The surface this binder covers, on a DUF559 domain-containing protein from Nostocales, is made of short strands and their connecting loops. It offers exposed hydrophobic side chains, several glycines, and backbone groups available for hydrogen bonding.

The target sequence is: MYEWGGVYFRSKAEIKIAEELDNKGVLFFANSRGRIGRQGSPVSDASGWLTGRIEVDFLVFYRGKSMVLEVDGNHHQESLQIARDYVRDRVLLREGIPTARFAAKECFEQPENVVIEFLNMFLV

The starting design, an 85-residue minibinder, is: MSEIIRRAAAKYDRALDQALENPSNADLILSAVLDFLDKLVEFQVRRILRESGDRRAARRLRRDARRFRRRMEREFRRAMREAAS

Predicted starting complex, target first:
Amino acid sequence: MYEWGGVYFRSKAEIKIAEELDNKGVLFFANSRGRIGRQGSPVSDASGWLTGRIEVDFLVFYRGKSMVLEVDGNHHQESLQIARDYVRDRVLLREGIPTARFAAKECFEQPENVVIEFLNMFLV
Amino acid sequence: MSEIIRRAAAKYDRALDQALENPSNADLILSAVLDFLDKLVEFQVRRILRESGDRRAARRLRRDARRFRRRMEREFRRAMREAAS
């Protein structure tokens, strides 16, 4: 675990992204936990019914829109992890919150490029 | 302690601006900023207890944070109601 700004991160790649978002003055919340959909009930899929809680690497607000940036550390080789990631992405998308996923290596080596690409998606 | 409140207040101000720009984000933004405050408080409480064992200072921080949290939430909701009228 790595500490930055009073928040713990699982990787240095995530810290690189946090620093870039902060440098650009973009409103973001790292490791954000929230309930998506209404009070967690009939917006139903497995993750919405089971917990009512979803945690994301970066919840970013820019130009009146919201989007999630996820830093992926590995291939999606495990079936259960892949399924949970896809369910989470669909739940968020149903609520109007798309997810952009970036490889951890890319985030660590070229964090400014990642953030620029990510923020440009808000302009589409 | 004062620094934690200052950092949360700065993020809150930007959060309010974004919520006013798109009110459909208001509930999500408020949830995110309150979660951020909770994390900062817990981080600092852990640091106080680890470095000094000063339970009184930790209790004061939690108390001050709860008051700030309630005020932030009330002010945010008031601002959103006023913008909707």

Every structure here is a prediction, and every statement about binding is inferred from those predictions, with nothing measured.

Two binder helices make the interface. On the first, K11 and Q18 lie against target L27. On the second, L28 and I29 meet target F61, while A32, V33 and F36 gather around target F29, and F43 reaches target E3, G6 and Y8. Each variant is compared with its parent, the best design up to that point.

The first variant, I29W, ranks worse than the starting design. Tryptophan keeps isoleucine's contact with target F61 and adds a hydrogen bond to target S66, but binder Q18, E21 and N22 each lose some packing. The large ring may unsettle its neighbours, so an added hydrogen bond need not be a net gain.

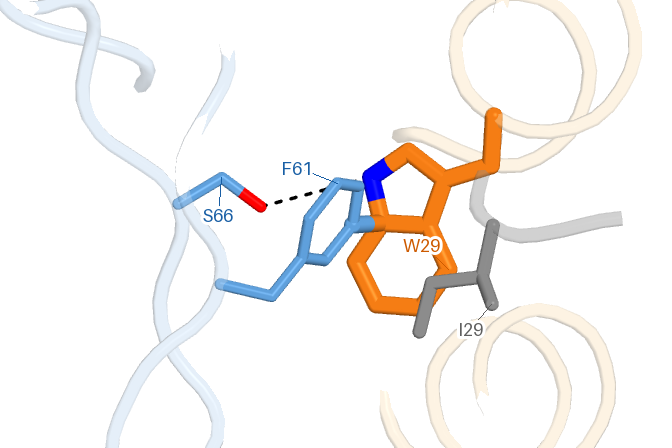
I29W beside target F61 and S66, with the old side chain gray, the new one orange and target residues blue. These views use one predicted model apiece and draw its polar contacts as dashes; the text goes by what most predictions agree on, which may be fewer bonds.

With E21F and L28N together, predicted binding is unchanged. Phenylalanine on the first helix rests against target R63 and G64, as glutamate did. Leucine had packed against target I36, L59, F61 and I97, whereas asparagine only grazes that area. Either this packing is dispensable or E21F compensates for its loss.

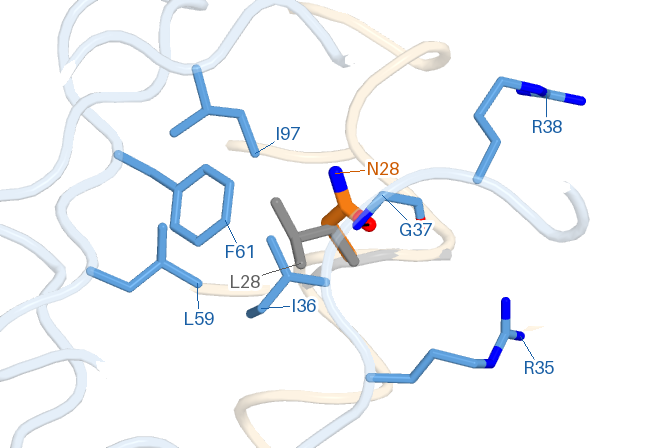
L28N near target I36, L59, F61 and I97.

L28I alone also ranks level with the parent. Isoleucine gives up target I36 but stays on L59, F61 and I97, a similarly hydrophobic fit. The starting design remains the parent.

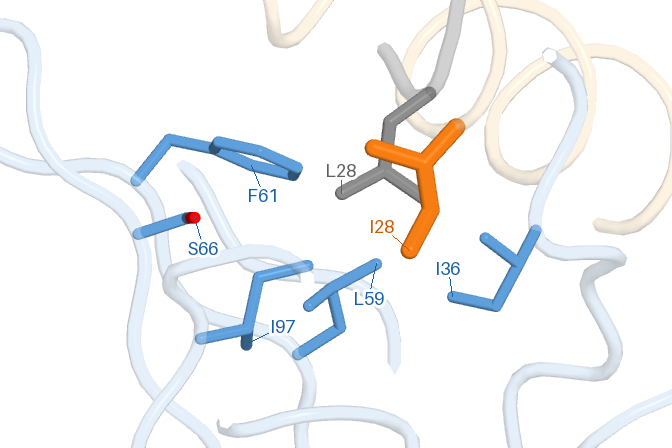
L28I among target I36, L59, F61 and I97.

S31Q, on the second helix, improves predicted binding. Serine hardly reached target R33 and G34; the longer glutamine lies against G34 and hydrogen-bonds to the backbone of R35. A polar group that reaches the target backbone plausibly helps, as may the new contacts of binder R14 with target G25 and L27. This variant becomes the parent.

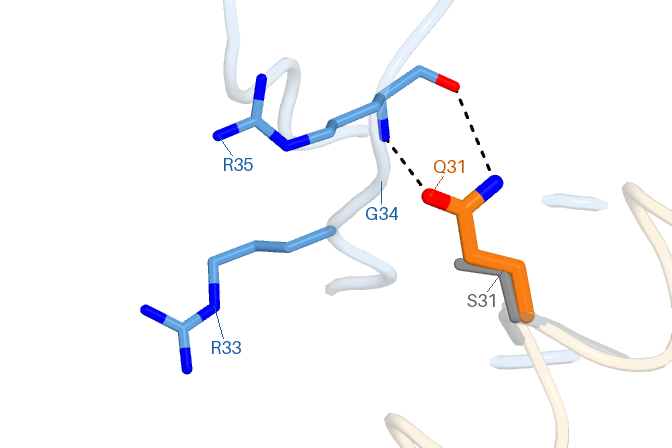
S31Q with target R33, G34 and R35.

N22E, in the loop between the helices, leaves the ranking where it was. Glutamate still touches target G64 but lacks asparagine's hydrogen bond to its backbone, and binder Q18 loses its bond there too. Neither seems essential.

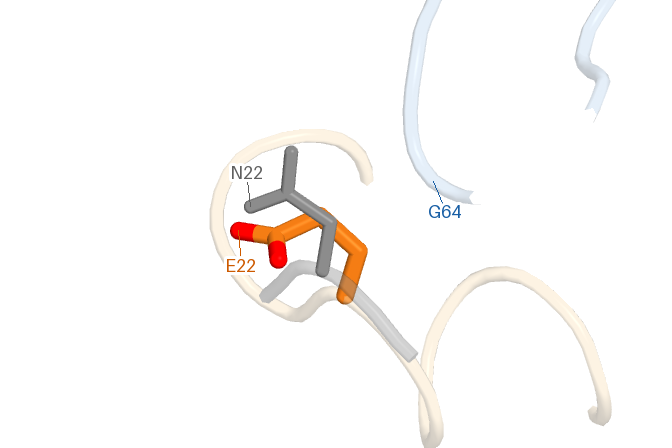
N22E next to target G64.

Predicted binding holds steady with L40I. Both side chains sit on target G6, further along the second helix, and this small contact appears indifferent to where the side chain branches.

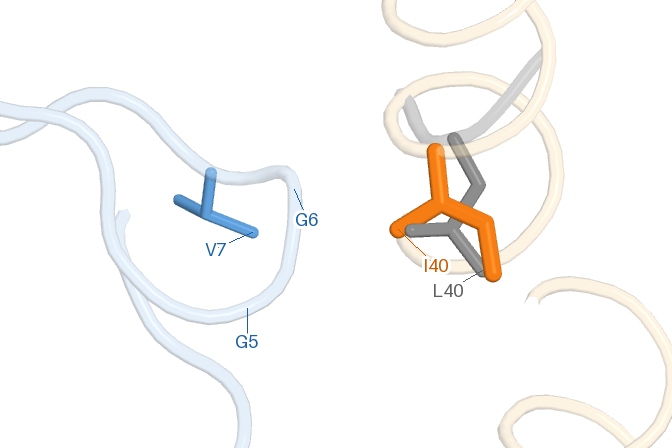
L40I facing target G5, G6 and V7.

N25Q is inferior to the parent by the score. Near the start of the second helix, glutamine retains asparagine's packing on target F61 and its hydrogen bond to the G64 backbone, and adds one to the K65 backbone. Binder R14, Q18 and E21 lose contacts, but comparable losses are harmless in other variants, so the contacts leave the decline unexplained.

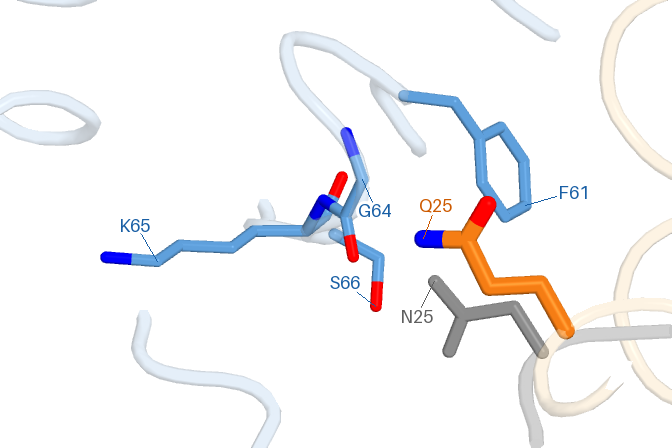
N25Q with target F61, G64, K65 and S66.

Pairing N22Y with V33T makes no appreciable difference to predicted binding. Tyrosine trades the hydrogen bond to target G64 for packing along R63 and G64. Threonine, shaped much like valine, stays on target F29.

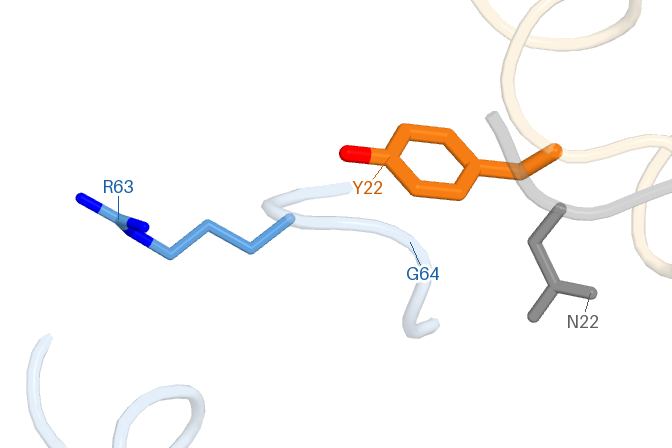
N22Y beside target R63 and G64.

N25W ranks about the same as the parent. Tryptophan spreads over target F61, K65, S66 and I97, and hydrogen-bonds to the backbone of E95 in place of G64. There is evidently room for a large ring, though packing lost by binder R7, R14 and Q18 may offset the broader contact.

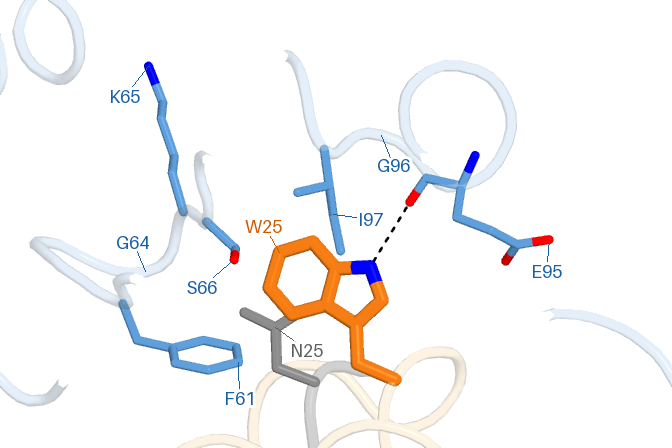
N25W near target F61, K65, S66, E95 and I97.

The double mutation Q18D and Q31N is neither superior nor inferior by the score. Aspartate keeps only target L27, letting go of F61 and the G64 backbone. Asparagine at binder position 31 bonds to the backbone of target R33 instead of R35, which suggests that the exact backbone partner can vary.

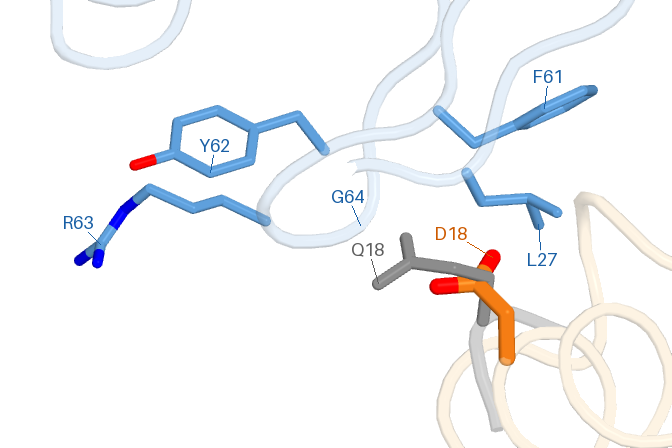
Q18D with target L27, F61 and G64.

With Q18E, predicted binding again stays put. Glutamate has glutamine's length, preserves its contacts with target L27, F61 and G64, and adds Y62. The position seems to tolerate a negative charge.

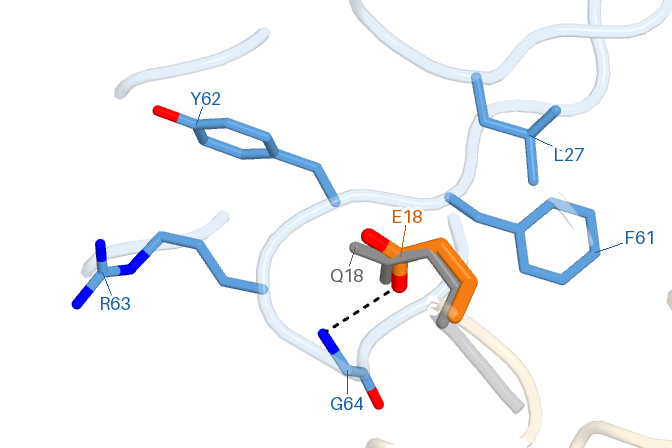
Q18E with target L27, F61, Y62 and G64.

L40V brings no change in rank. Even the shorter valine reaches target G6, so a modest hydrophobic side chain appears sufficient.

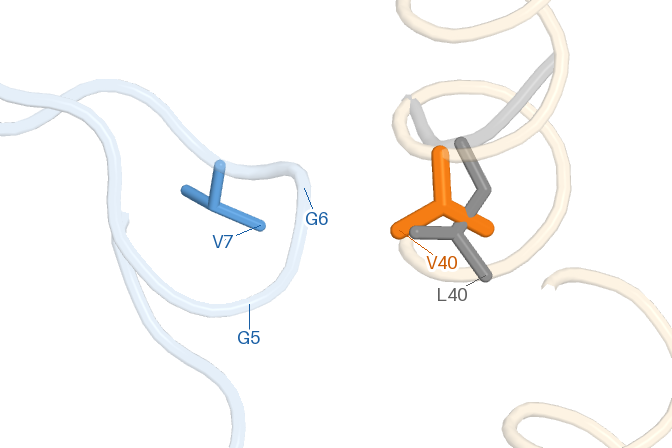
L40V facing target G5, G6 and V7.

K39R, on the second helix, leaves predicted binding unchanged. Like lysine, arginine packs against target N31 and hydrogen-bonds to its backbone. It also keeps a positive charge close to the positive target R33.

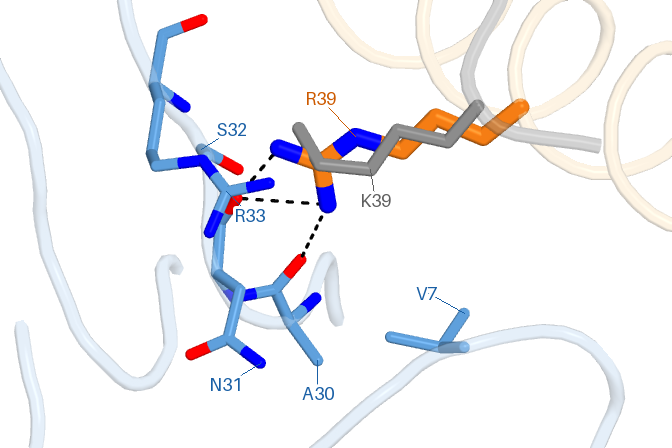
K39R near target N31 and R33.

Predicted binding is weaker when N25H is combined with Q31D. Histidine leaves target F61 and G64, touching I97 and hydrogen-bonding to S66 and the E95 backbone. Aspartate keeps glutamine's contacts with target G34 and R35. The shift away from F61 could matter, but so could the new charge, and this variant cannot separate them. The parent still carries only S31Q.

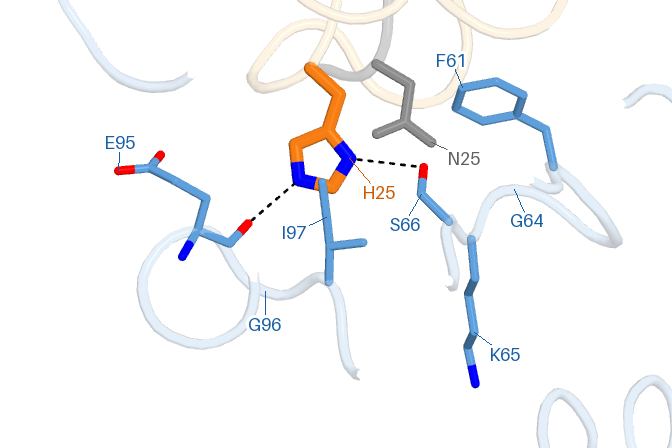
N25H among target F61, G64, S66, E95 and I97.

K39Q ranks better than the parent. Glutamine keeps the hydrogen bond to the backbone of target N31, adds one to that of A30, and packs against V7. It also removes the positive charge beside target R33. Since arginine kept that charge and gained nothing, relief of repulsion is a reasonable explanation, alongside the new contacts. The parent now carries S31Q and K39Q.

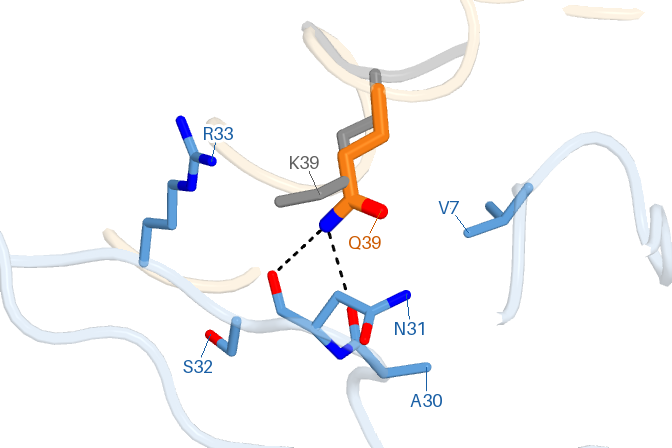
K39Q with target V7, A30, N31 and R33.

F36M with L40N reduces predicted binding. Phenylalanine had spanned target V7 and F29, while methionine holds only F29. Asparagine scarcely meets target G6, and binder Q39 loses its bond to the A30 backbone. Thinner hydrophobic packing is a likely cause, though neither mutation can be blamed individually, and both are dropped.

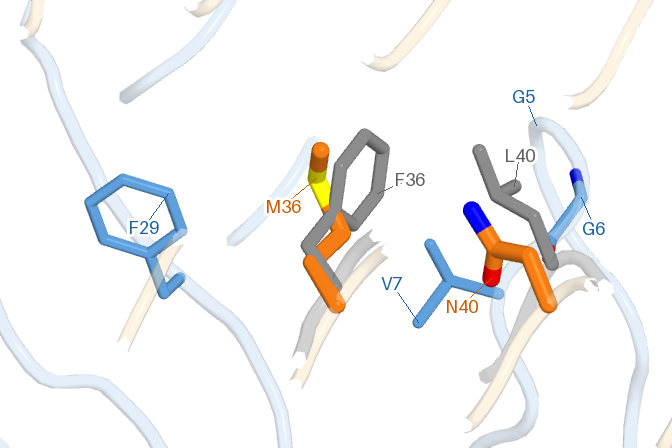
F36M and L40N opposite target G6, V7 and F29.

N25Q together with F43Y gives stronger predicted binding, and both are kept. Glutamine makes asparagine's contacts with target F61 and G64, and tyrosine makes phenylalanine's with E3, G6 and Y8. Elsewhere, binder R7, K11 and L40 gain packing on target G6, L27 and V7 respectively, while other contacts of the first helix lapse. N25Q ranked worse alone on an earlier parent, which makes it tempting to credit F43Y. However, F43Y is never tested alone and the parent has changed, so the gain belongs to the pair.

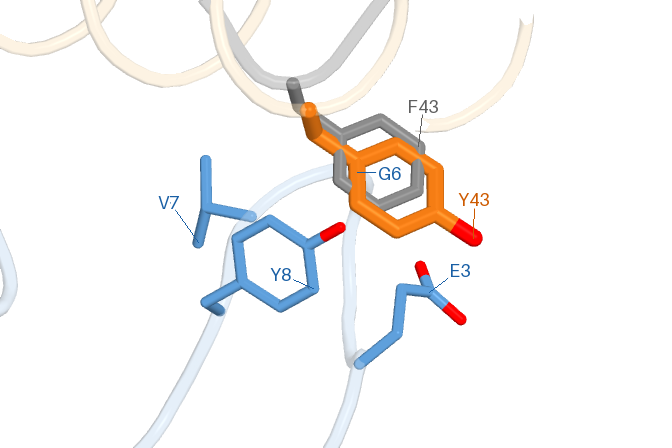
F43Y against target E3, G6, V7 and Y8.

This variant is the best overall. With N25Q, S31Q, K39Q and F43Y, it ranks far above the starting design, and its interface is predicted with confidence.

Its sequence is: MSEIIRRAAAKYDRALDQALENPSQADLILQAVLDFLDQLVEYQVRRILRESGDRRAARRLRRDARRFRRRMEREFRRAMREAAS

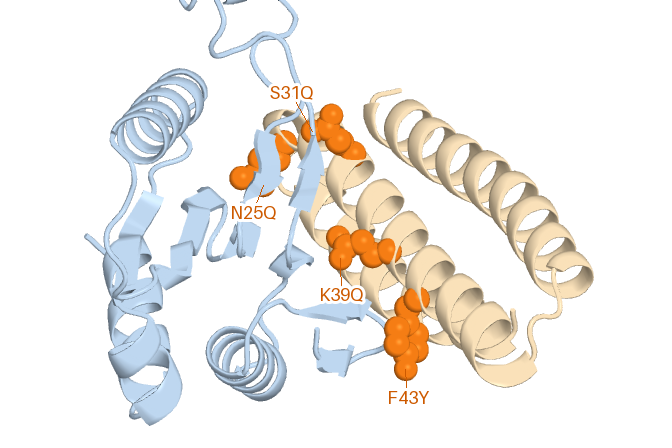
The final complex, target pale blue and binder pale orange, with side chains that differ from the start as orange spheres.

For this target, the predictions favor a hydrophobic centre bordered by polar side chains that reach the backbone. Binder A32, V33 and F36 cover target F29, L28 and I29 cover F61, and K11, R14, A15 and Q18 line L27. At the end of the patch, an aromatic ring at binder position 43 meets target E3, G6 and Y8, while leucine, isoleucine or valine serves at position 40.

Around target A30 to R35, the predictions favor neutral glutamines at binder positions 31 and 39, with D35 between them forming a salt bridge to target R33. Binder positions 18, 21, 22 and 28 look tolerant, and position 25 depends on its context. The changes to avoid are tryptophan at 29, a positive charge at 39, histidine at 25 combined with aspartate at 31, and thinning the hydrophobic packing at 36 and 40 together.